# Substitutions in a nanobody directed at bacterial pseudouridine synthase

Target, bacterial pseudouridine synthase: MPHIRFRAVRPQDVAVLSEILTPKLAELTEAPVDYFTYEYIQTEFYKNGQIASGDPFIEVHWFDRGQECQDKVAKEITSRVKELIGDKDIVVYFFDLKKSAYYENGNHFG

Starting nanobody, numbered sequentially along its chain: QVQLVESGGGLVQPGRSLRLSCAASGYSLKYAFMAWYRQAPGKQRELVASISALSTTKYADSVKGRFTISRDNGKNTVYLQMNSLKPEDTAVYYCNVIYENYWGQGTQVTVSS

Co-folded model of the target and the binder:
């Protein structure tokens, strides 16, 4: 179920990340490998009224698994992104989804 | 500046083997999605083999069991081992970084009966 969205990361790098992240993330979350979704999101950043470069901003939308698991997932994502694109300030933010608000084919998980 | 250089082509008799190399400079092949394509005269370029970031391989039906794609990260090189060659394998072989649209200039393979 984890949905991982990438802003300010090239689509080519998201393609690689979708393969190299999944084994470790599935282990850390105790989830099947086919639960992981990776999205590229094209984004423009602005500063002082002008187009600016942005640092990678990565969103993990998931059902919460506690702080220890979250820390390990954040570190793994950060490490792999830096390995591909160099030493940048990597932000990873977690969205804790309510199961009763998450619908698949018209049925919620709550 | 990214450069892909194919080598290892040549003229061989049917049933023999060749090993093609694709050496990259200016680009790391460590996690690259790489492919070998071939193009015979008057034909469209066709996918022969591919290797994913985690080294999962795929092959065209016409080469399965005969060809093997592999990667050597220490040499920044991708290989195509071609066994049991047939006249139908005659083509110019190209390597490609799938998602980056980087192409080599190709190496000629000729299998003559």
């Amino acid at each position: 179920m984890p949905h991982i969205r990438f802003r300010a990361v090239r689509p080519q790098d998201v393609a690689v990340l979708s393969e190299i992240l999944t084994p470790k993330l599935a282990e850390l979350t105790e989830a099947p490998v086919d639960y992981f979704t990776y999205e590229y999101i094209q984004t423009e950043f602005y500063k002082n009224g002008q187009i600016a470069s942005g640092d990678p901003f990565i969103e993990v939308h998931w059902f919460d698994r506690g702080q220890e698991c979250q820390d390990k997932v954040a570190k793994e994502i950060t490490s792999r992104v830096k390995e591909l694109i160099g030493d940048k300030d990597i932000v990873v933010y977690f969205f804790d989804l309510k199961k009763s608000a998450y619908y698949e084919n018209g049925n919620h998980f709550g | 500046q990214v450069q892909l250089v194919e080598s290892g082509g040549g003229l061989v008799q049917p049933g023999r083997s060749l090993r093609l190399s694709c050496a990259a400079s200016g680009y790391s092949l460590k996690y690259a999605f790489m492919a070998w394509y071939r193009q015979a005269p008057g034909k469209q370029r066709e996918l022969v083999a591919s290797i994913s970031a985690l080294s999962t391989t795929k092959y065209a039906d016409s080469v399965k069991g005969r060809f093997t794609i592999s990667r050597d990260n220490g040499k920044n090189t991708v290989y195509l081992q071609m066994n049991s060659l047939k006249p139908e394998d005659t083509a110019v072989y190209y390597c490609n970084v799938i998602y980056e649209n980087y192409w080599g200039q190709g190496t000629q393979v000729t299998v003559s009966s």

All structures and binding effects described here were computed rather than measured.

## Leu54Lys

With Leu54Lys, predicted association with the target deteriorated sharply from that of the starting nanobody, the initial reference. Leu54 in CDR2 had rested against the target's helical Glu19 and Ile20, making a backbone hydrogen bond to Glu19. The variant could not be placed reliably, suggesting that a positive charge, even near a glutamate, was a poor exchange for leucine's nonpolar contact.

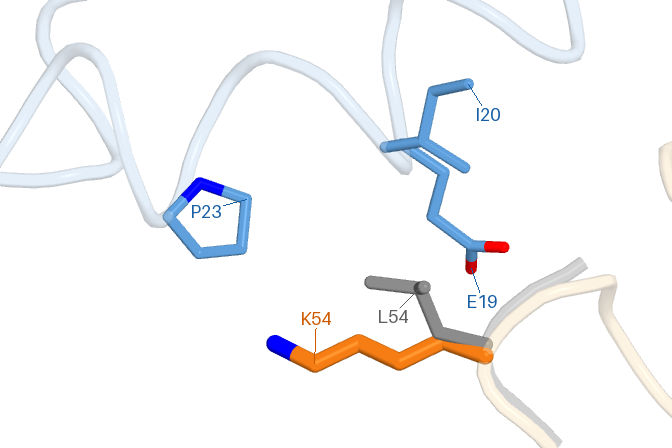
Leu54Lys superposed on the reference pose, with the old side chain gray, the new one orange, and target Glu19, Ile20 and Pro23 blue. These views use one predicted model apiece and draw its polar contacts as dashes; the text follows the consensus of the predictions, so the two can differ.

## Ser52Ile

The prediction for Ser52Ile was, in short, much worse. Ser52 in CDR2 had hydrogen-bonded to target Glu19. Isoleucine has no hydroxyl and would put branched hydrocarbon beside the carboxylate, which may explain why no dependable binding mode emerged.

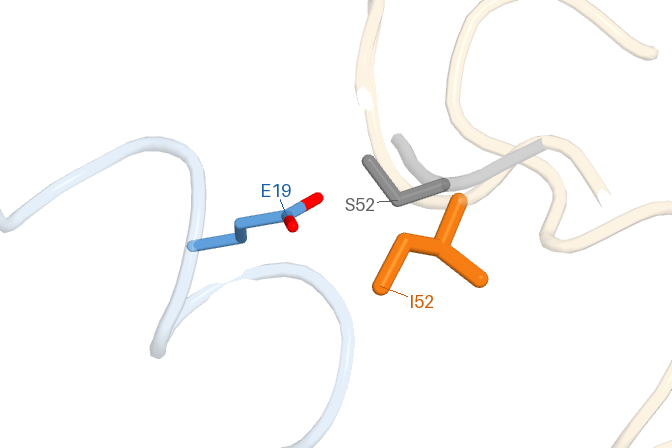
Ser52Ile superposed on the reference pose beside target Glu19.

## Leu54Arg

As a variant of the reference, Leu54Arg was predicted to be a far weaker binder. Its position on the target was uncertain. Like lysine, arginine probably could not reproduce leucine's hydrophobic fit against target Glu19 and Ile20.

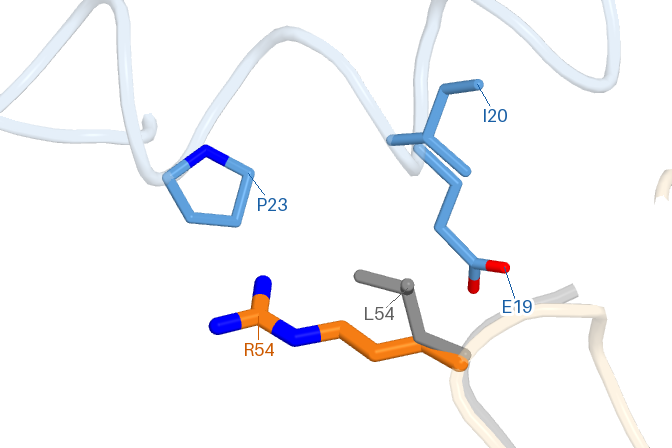
Leu54Arg superposed on the reference pose near target Glu19, Ile20 and Pro23.

## Tyr99Arg

Computed binding strength for Tyr99Arg was lower than for the reference. Tyr99 in CDR3 had lain against target Gln12 and Ala15, whereas arginine's contacts could not be established. A flat ring presumably covered this uncharged patch better than a flexible cation.

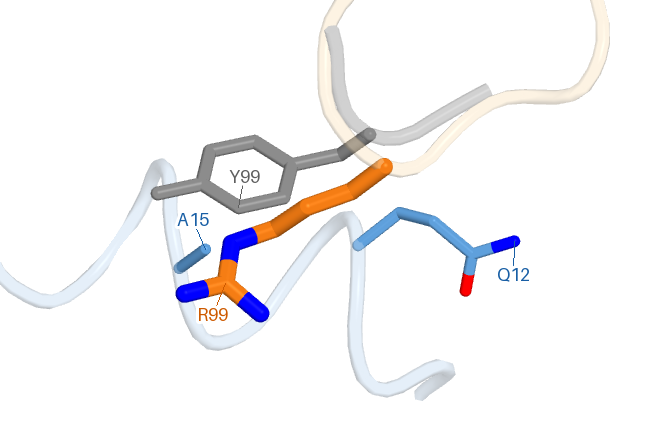
Tyr99Arg with target Gln12 and Ala15.

## Phe33Lys/Ala53Trp

The predicted affinity of Phe33Lys/Ala53Trp came out far behind the reference. Phe33 in CDR1 had covered target Val16 and Glu19, while Ala53 in CDR2 had sat against Glu19 and made a backbone hydrogen bond to it. No convincing complex emerged; the loss of phenylalanine's ring, crowding by tryptophan, or both could have been responsible.

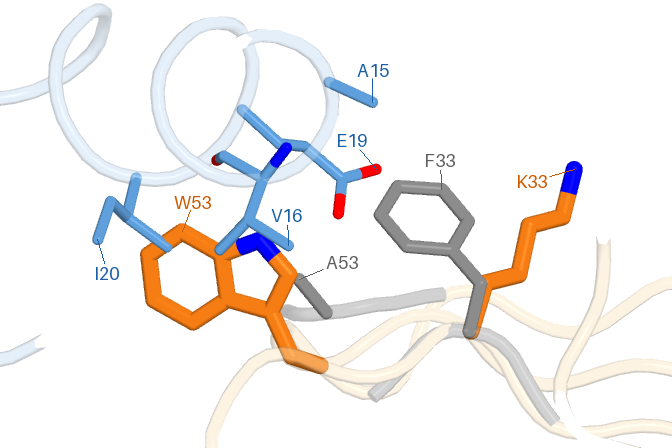
Phe33Lys/Ala53Trp superposed on the reference pose near target Ala15, Val16, Glu19 and Ile20.

## Ser52Arg/Glu100Thr

For Ser52Arg/Glu100Thr, predicted binding was up. Where serine had offered a hydrogen bond, Arg52 lay along target Glu19 and formed a salt bridge with it. In CDR3, Thr100 gave up glutamate's salt bridge to target Arg10 but kept contact with target Gln12. The new ion pair plausibly outweighed the lost one, although neither substitution was tested alone. This design became the reference, and both substitutions were carried forward.

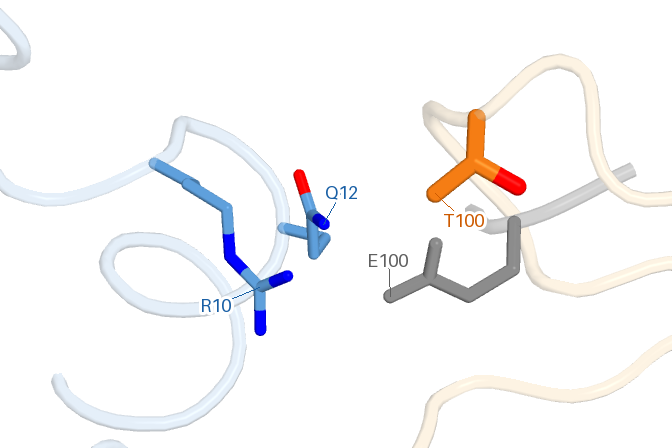
Glu100Thr with target Arg10 and Gln12.

## Lys30Asn/Ile98Tyr

With Lys30Asn/Ile98Tyr, modelled association deteriorated greatly relative to the new reference. Lys30 in CDR1 had formed a salt bridge with target Glu83, and Ile98 in CDR3 had only grazed target Gln12. Neutral asparagine cannot form that ion pair, but with the variant's geometry unresolved, the larger tyrosine also remained a possible cause.

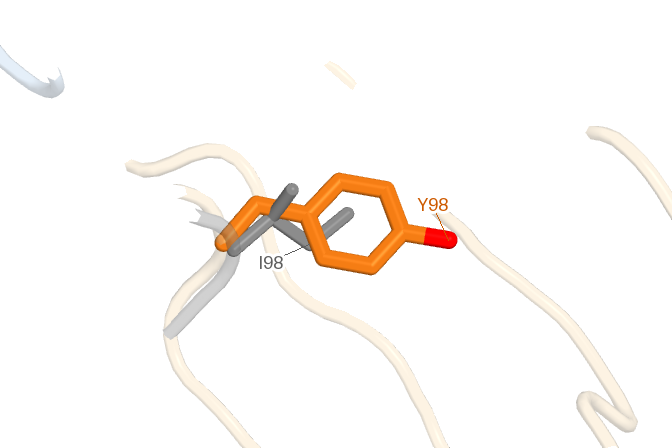
Ile98Tyr superposed on the reference pose, with no target residue near enough to draw.

## Phe33Tyr/Thr100Arg

In brief, Phe33Tyr/Thr100Arg was predicted to be much worse. In the reference, Phe33 met target Ala15, Val16 and Glu19, and Thr100 met target Gln12; the variant had no well-defined placement. Tyrosine may have forced a hydroxyl into a largely nonpolar contact, and arginine may have been repelled by target Arg10.

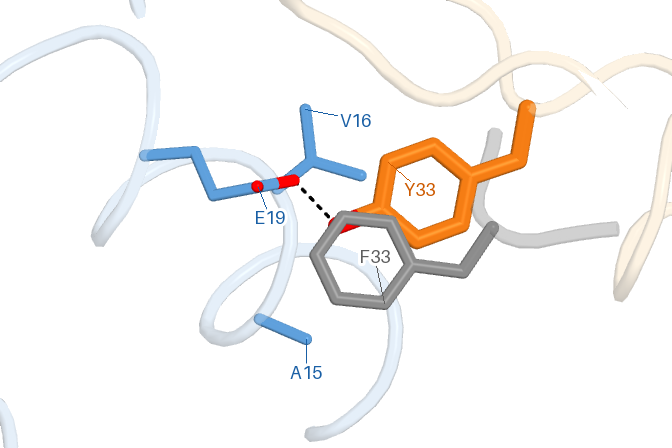
Phe33Tyr with target Ala15, Val16 and Glu19.

## Ala53Ile

Ala53Ile gave a far weaker predicted binder than the reference. Ala53 had approached target Glu19 closely enough for a backbone hydrogen bond. No reliable complex was obtained with isoleucine, whose branched side chain probably needed more room than this close approach allowed.

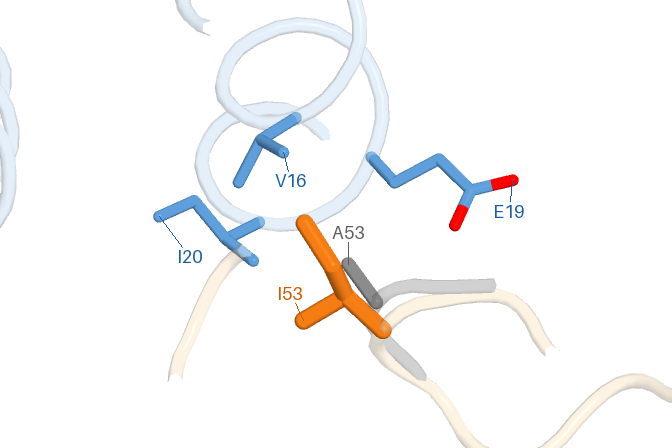
Ala53Ile superposed on the reference pose near target Val16, Glu19 and Ile20.

## Phe33Leu

Expected binding strength for Phe33Leu was much lower than for the reference. Leucine preserved hydrophobic character, yet the nanobody could no longer be positioned with confidence. The patch formed by target Ala15, Val16 and Glu19 apparently suited the breadth of a plain phenyl ring.

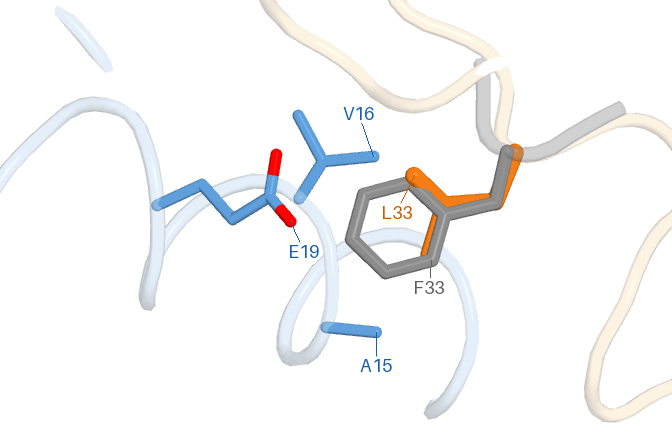
Phe33Leu with target Ala15, Val16 and Glu19.

## Tyr31Met/Ala53Asn

Set against the reference, the computed affinity of Tyr31Met/Ala53Asn fell far behind. Tyr31 in CDR1 had nestled among target Val16, Ile20, Glu83 and Leu84, hydrogen-bonding to Arg80 and Glu83. Methionine offers neither ring nor hydroxyl, and Asn53 may have crowded the backbone hydrogen bond to target Glu19. The new contacts were uncertain, and the two effects could not be separated.

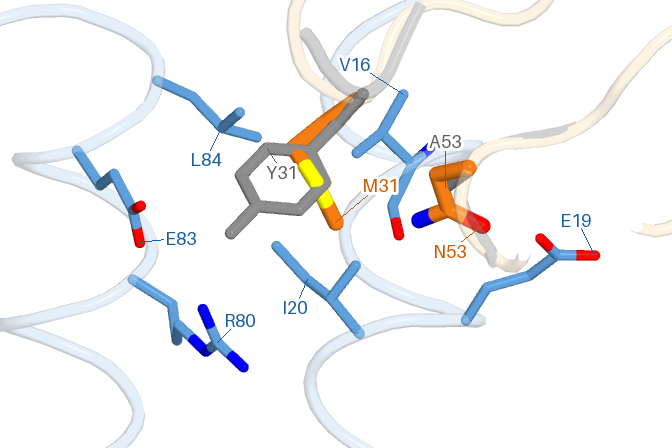
Tyr31Met/Ala53Asn superposed on the reference pose near target Val16, Glu19, Ile20, Arg80, Glu83 and Leu84.

## Arg52Tyr/Tyr99Phe

The prediction for Arg52Tyr/Tyr99Phe was, put simply, far worse. Tyr52 scarcely reached target Glu19, losing arginine's salt bridge and close packing, while the binder's Tyr31 lost its packing against target Glu83. Phe99 retained the contacts with target Gln12 and Ala15. This made position 52 the likelier cause, without proving the hydroxyl at position 99 dispensable.

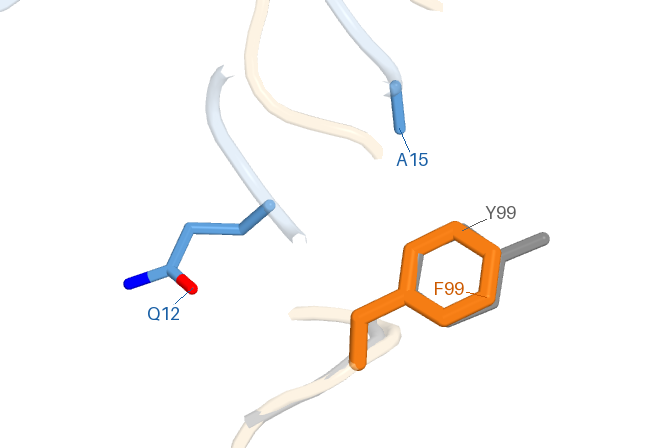
Tyr99Phe with target Gln12 and Ala15.

## Leu54Lys in the Ser52Arg/Glu100Thr background

With Leu54Lys, predicted association again deteriorated severely. Leu54 of this reference leaned on target Glu19, and lysine once more left the binding mode undefined. The apparent preference for leucine thus held with either serine or arginine at position 52.

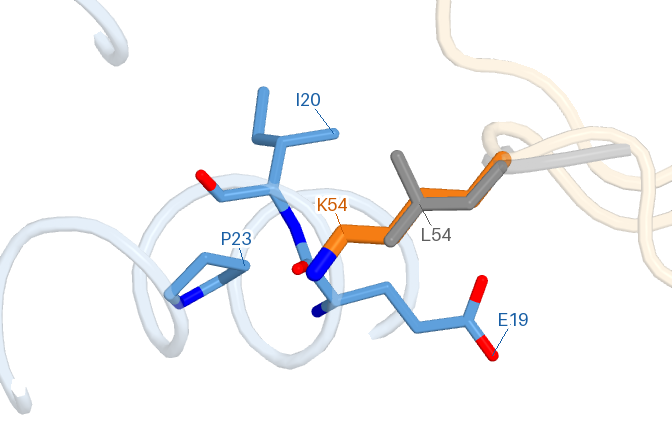
Leu54Lys superposed on the reference pose near target Glu19, Ile20 and Pro23.

## Tyr27His/Leu54Ile

The computed outcome of Tyr27His/Leu54Ile could be summed up as much worse. Tyr27 in CDR1 had only brushed target Arg10, Gln12 and Asp13, while Leu54 had contacted target Glu19. The variant yielded no trustworthy arrangement, and the old contacts did not readily explain so large a loss from such modest substitutions.

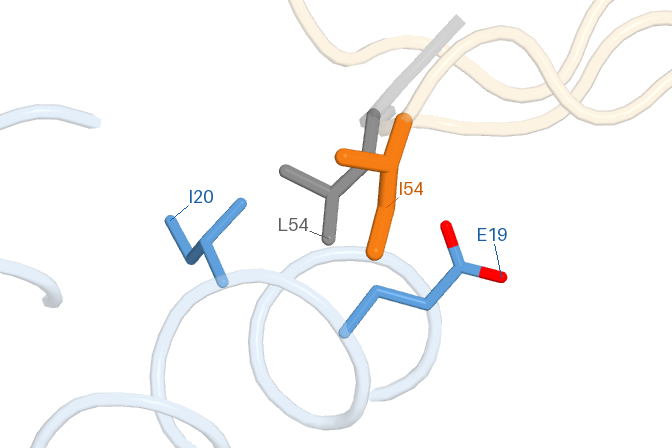
Leu54Ile with target Glu19 and Ile20.

## Ala53His/Tyr99Met

As a variant of the reference, Ala53His/Tyr99Met was modelled as a much weaker binder. Its contacts could not be assigned. Histidine may have been too large beside target Glu19, and methionine may have covered target Gln12 and Ala15 less well than tyrosine's ring had.

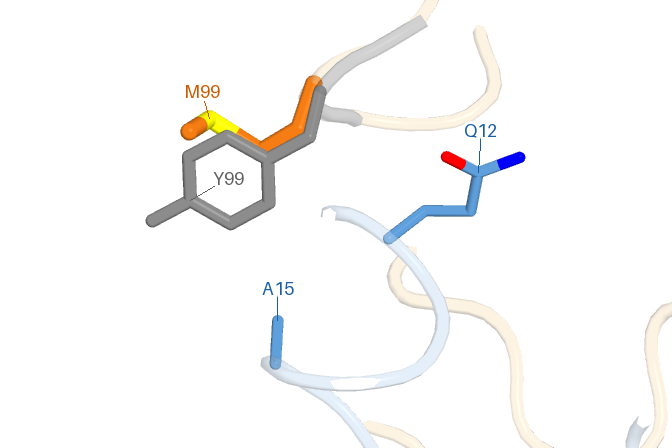
Tyr99Met superposed on the reference pose near target Gln12 and Ala15.

## Leu54Ile/Tyr99Trp

Predicted binding strength for Leu54Ile/Tyr99Trp lay far below that of the reference. Both substitutions preserved chemical class but altered shape, and no clear binding mode remained. Branching nearer the backbone could have disturbed the fit against target Glu19, as could a larger ring against target Gln12 and Ala15.

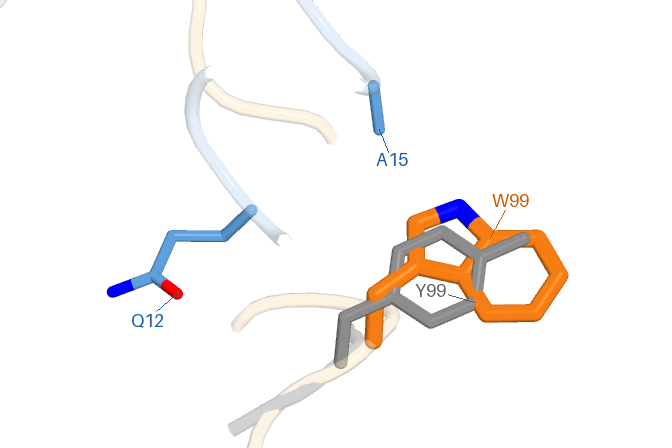
Tyr99Trp with target Gln12 and Ala15.

## Tyr102Trp

The predicted affinity of Tyr102Trp came out ahead of the reference. Tyr102 in CDR3 had made only glancing contact with target Arg10, whereas tryptophan lay against both Arg10 and Gln12. The broader indole probably offered more surface to these long polar side chains. The binder's Tyr27 also gained a hydrogen bond to target Asp13. The substitution was retained.

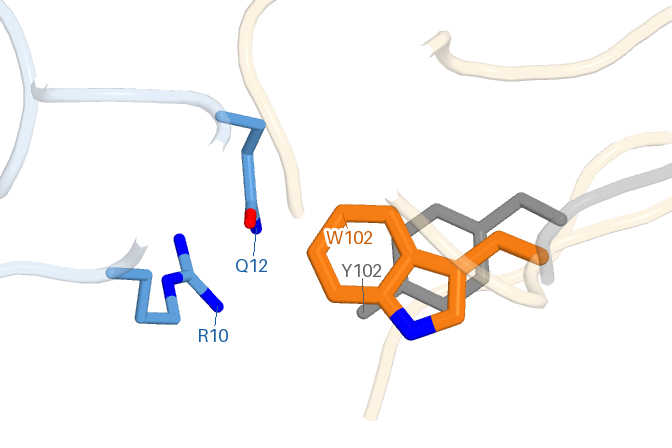
Tyr102Trp with target Arg10 and Gln12.

## Ser52Arg/Glu100Thr/Tyr102Trp and the target's preferences

The best design combined Ser52Arg/Glu100Thr/Tyr102Trp. It was predicted to bind far better than the starting nanobody, and its interface was modelled with moderate confidence.

Final sequence: QVQLVESGGGLVQPGRSLRLSCAASGYSLKYAFMAWYRQAPGKQRELVASIRALSTTKYADSVKGRFTISRDNGKNTVYLQMNSLKPEDTAVYYCNVIYTNWWGQGTQVTVSS

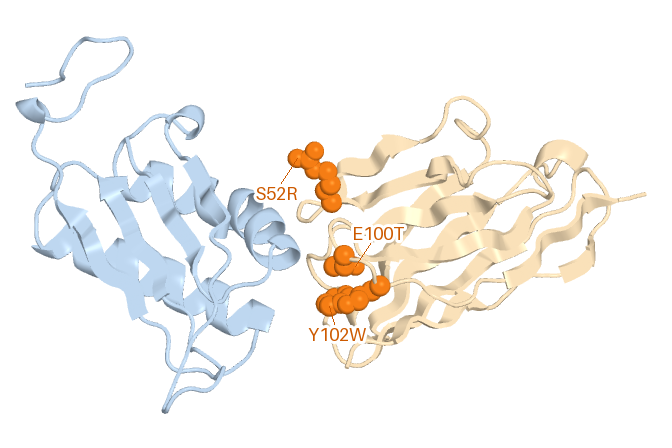
The final complex, with the target pale blue, the binder pale orange, and the side chains changed by Ser52Arg/Glu100Thr/Tyr102Trp as orange spheres.

The predictions favored a binder that laid aromatic rings across a mostly helical surface: Tyr31 among target Val16, Ile20 and Leu84, with hydrogen bonds to Arg80 and Glu83; Phe33 over target Ala15, Val16 and Glu19; Tyr99 on target Gln12 and Ala15; and Trp102 and Tyr27 beside target Arg10 and Gln12. Positive charge suited positions where it formed a salt bridge, Lys30 with target Glu83 and Arg52 with target Glu19, although the benefit of Arg52 was seen only together with Thr100. A small Ala53 and a nonpolar Leu54 completed the fit around target Glu19.

The predictions argued against positive charge at binder positions 54 and 99, isoleucine at 52, added bulk at 53 and loss of the ring at 33. Even conservative substitutions often featured in much poorer designs, suggesting that this target was as selective for side-chain shape as for chemical class.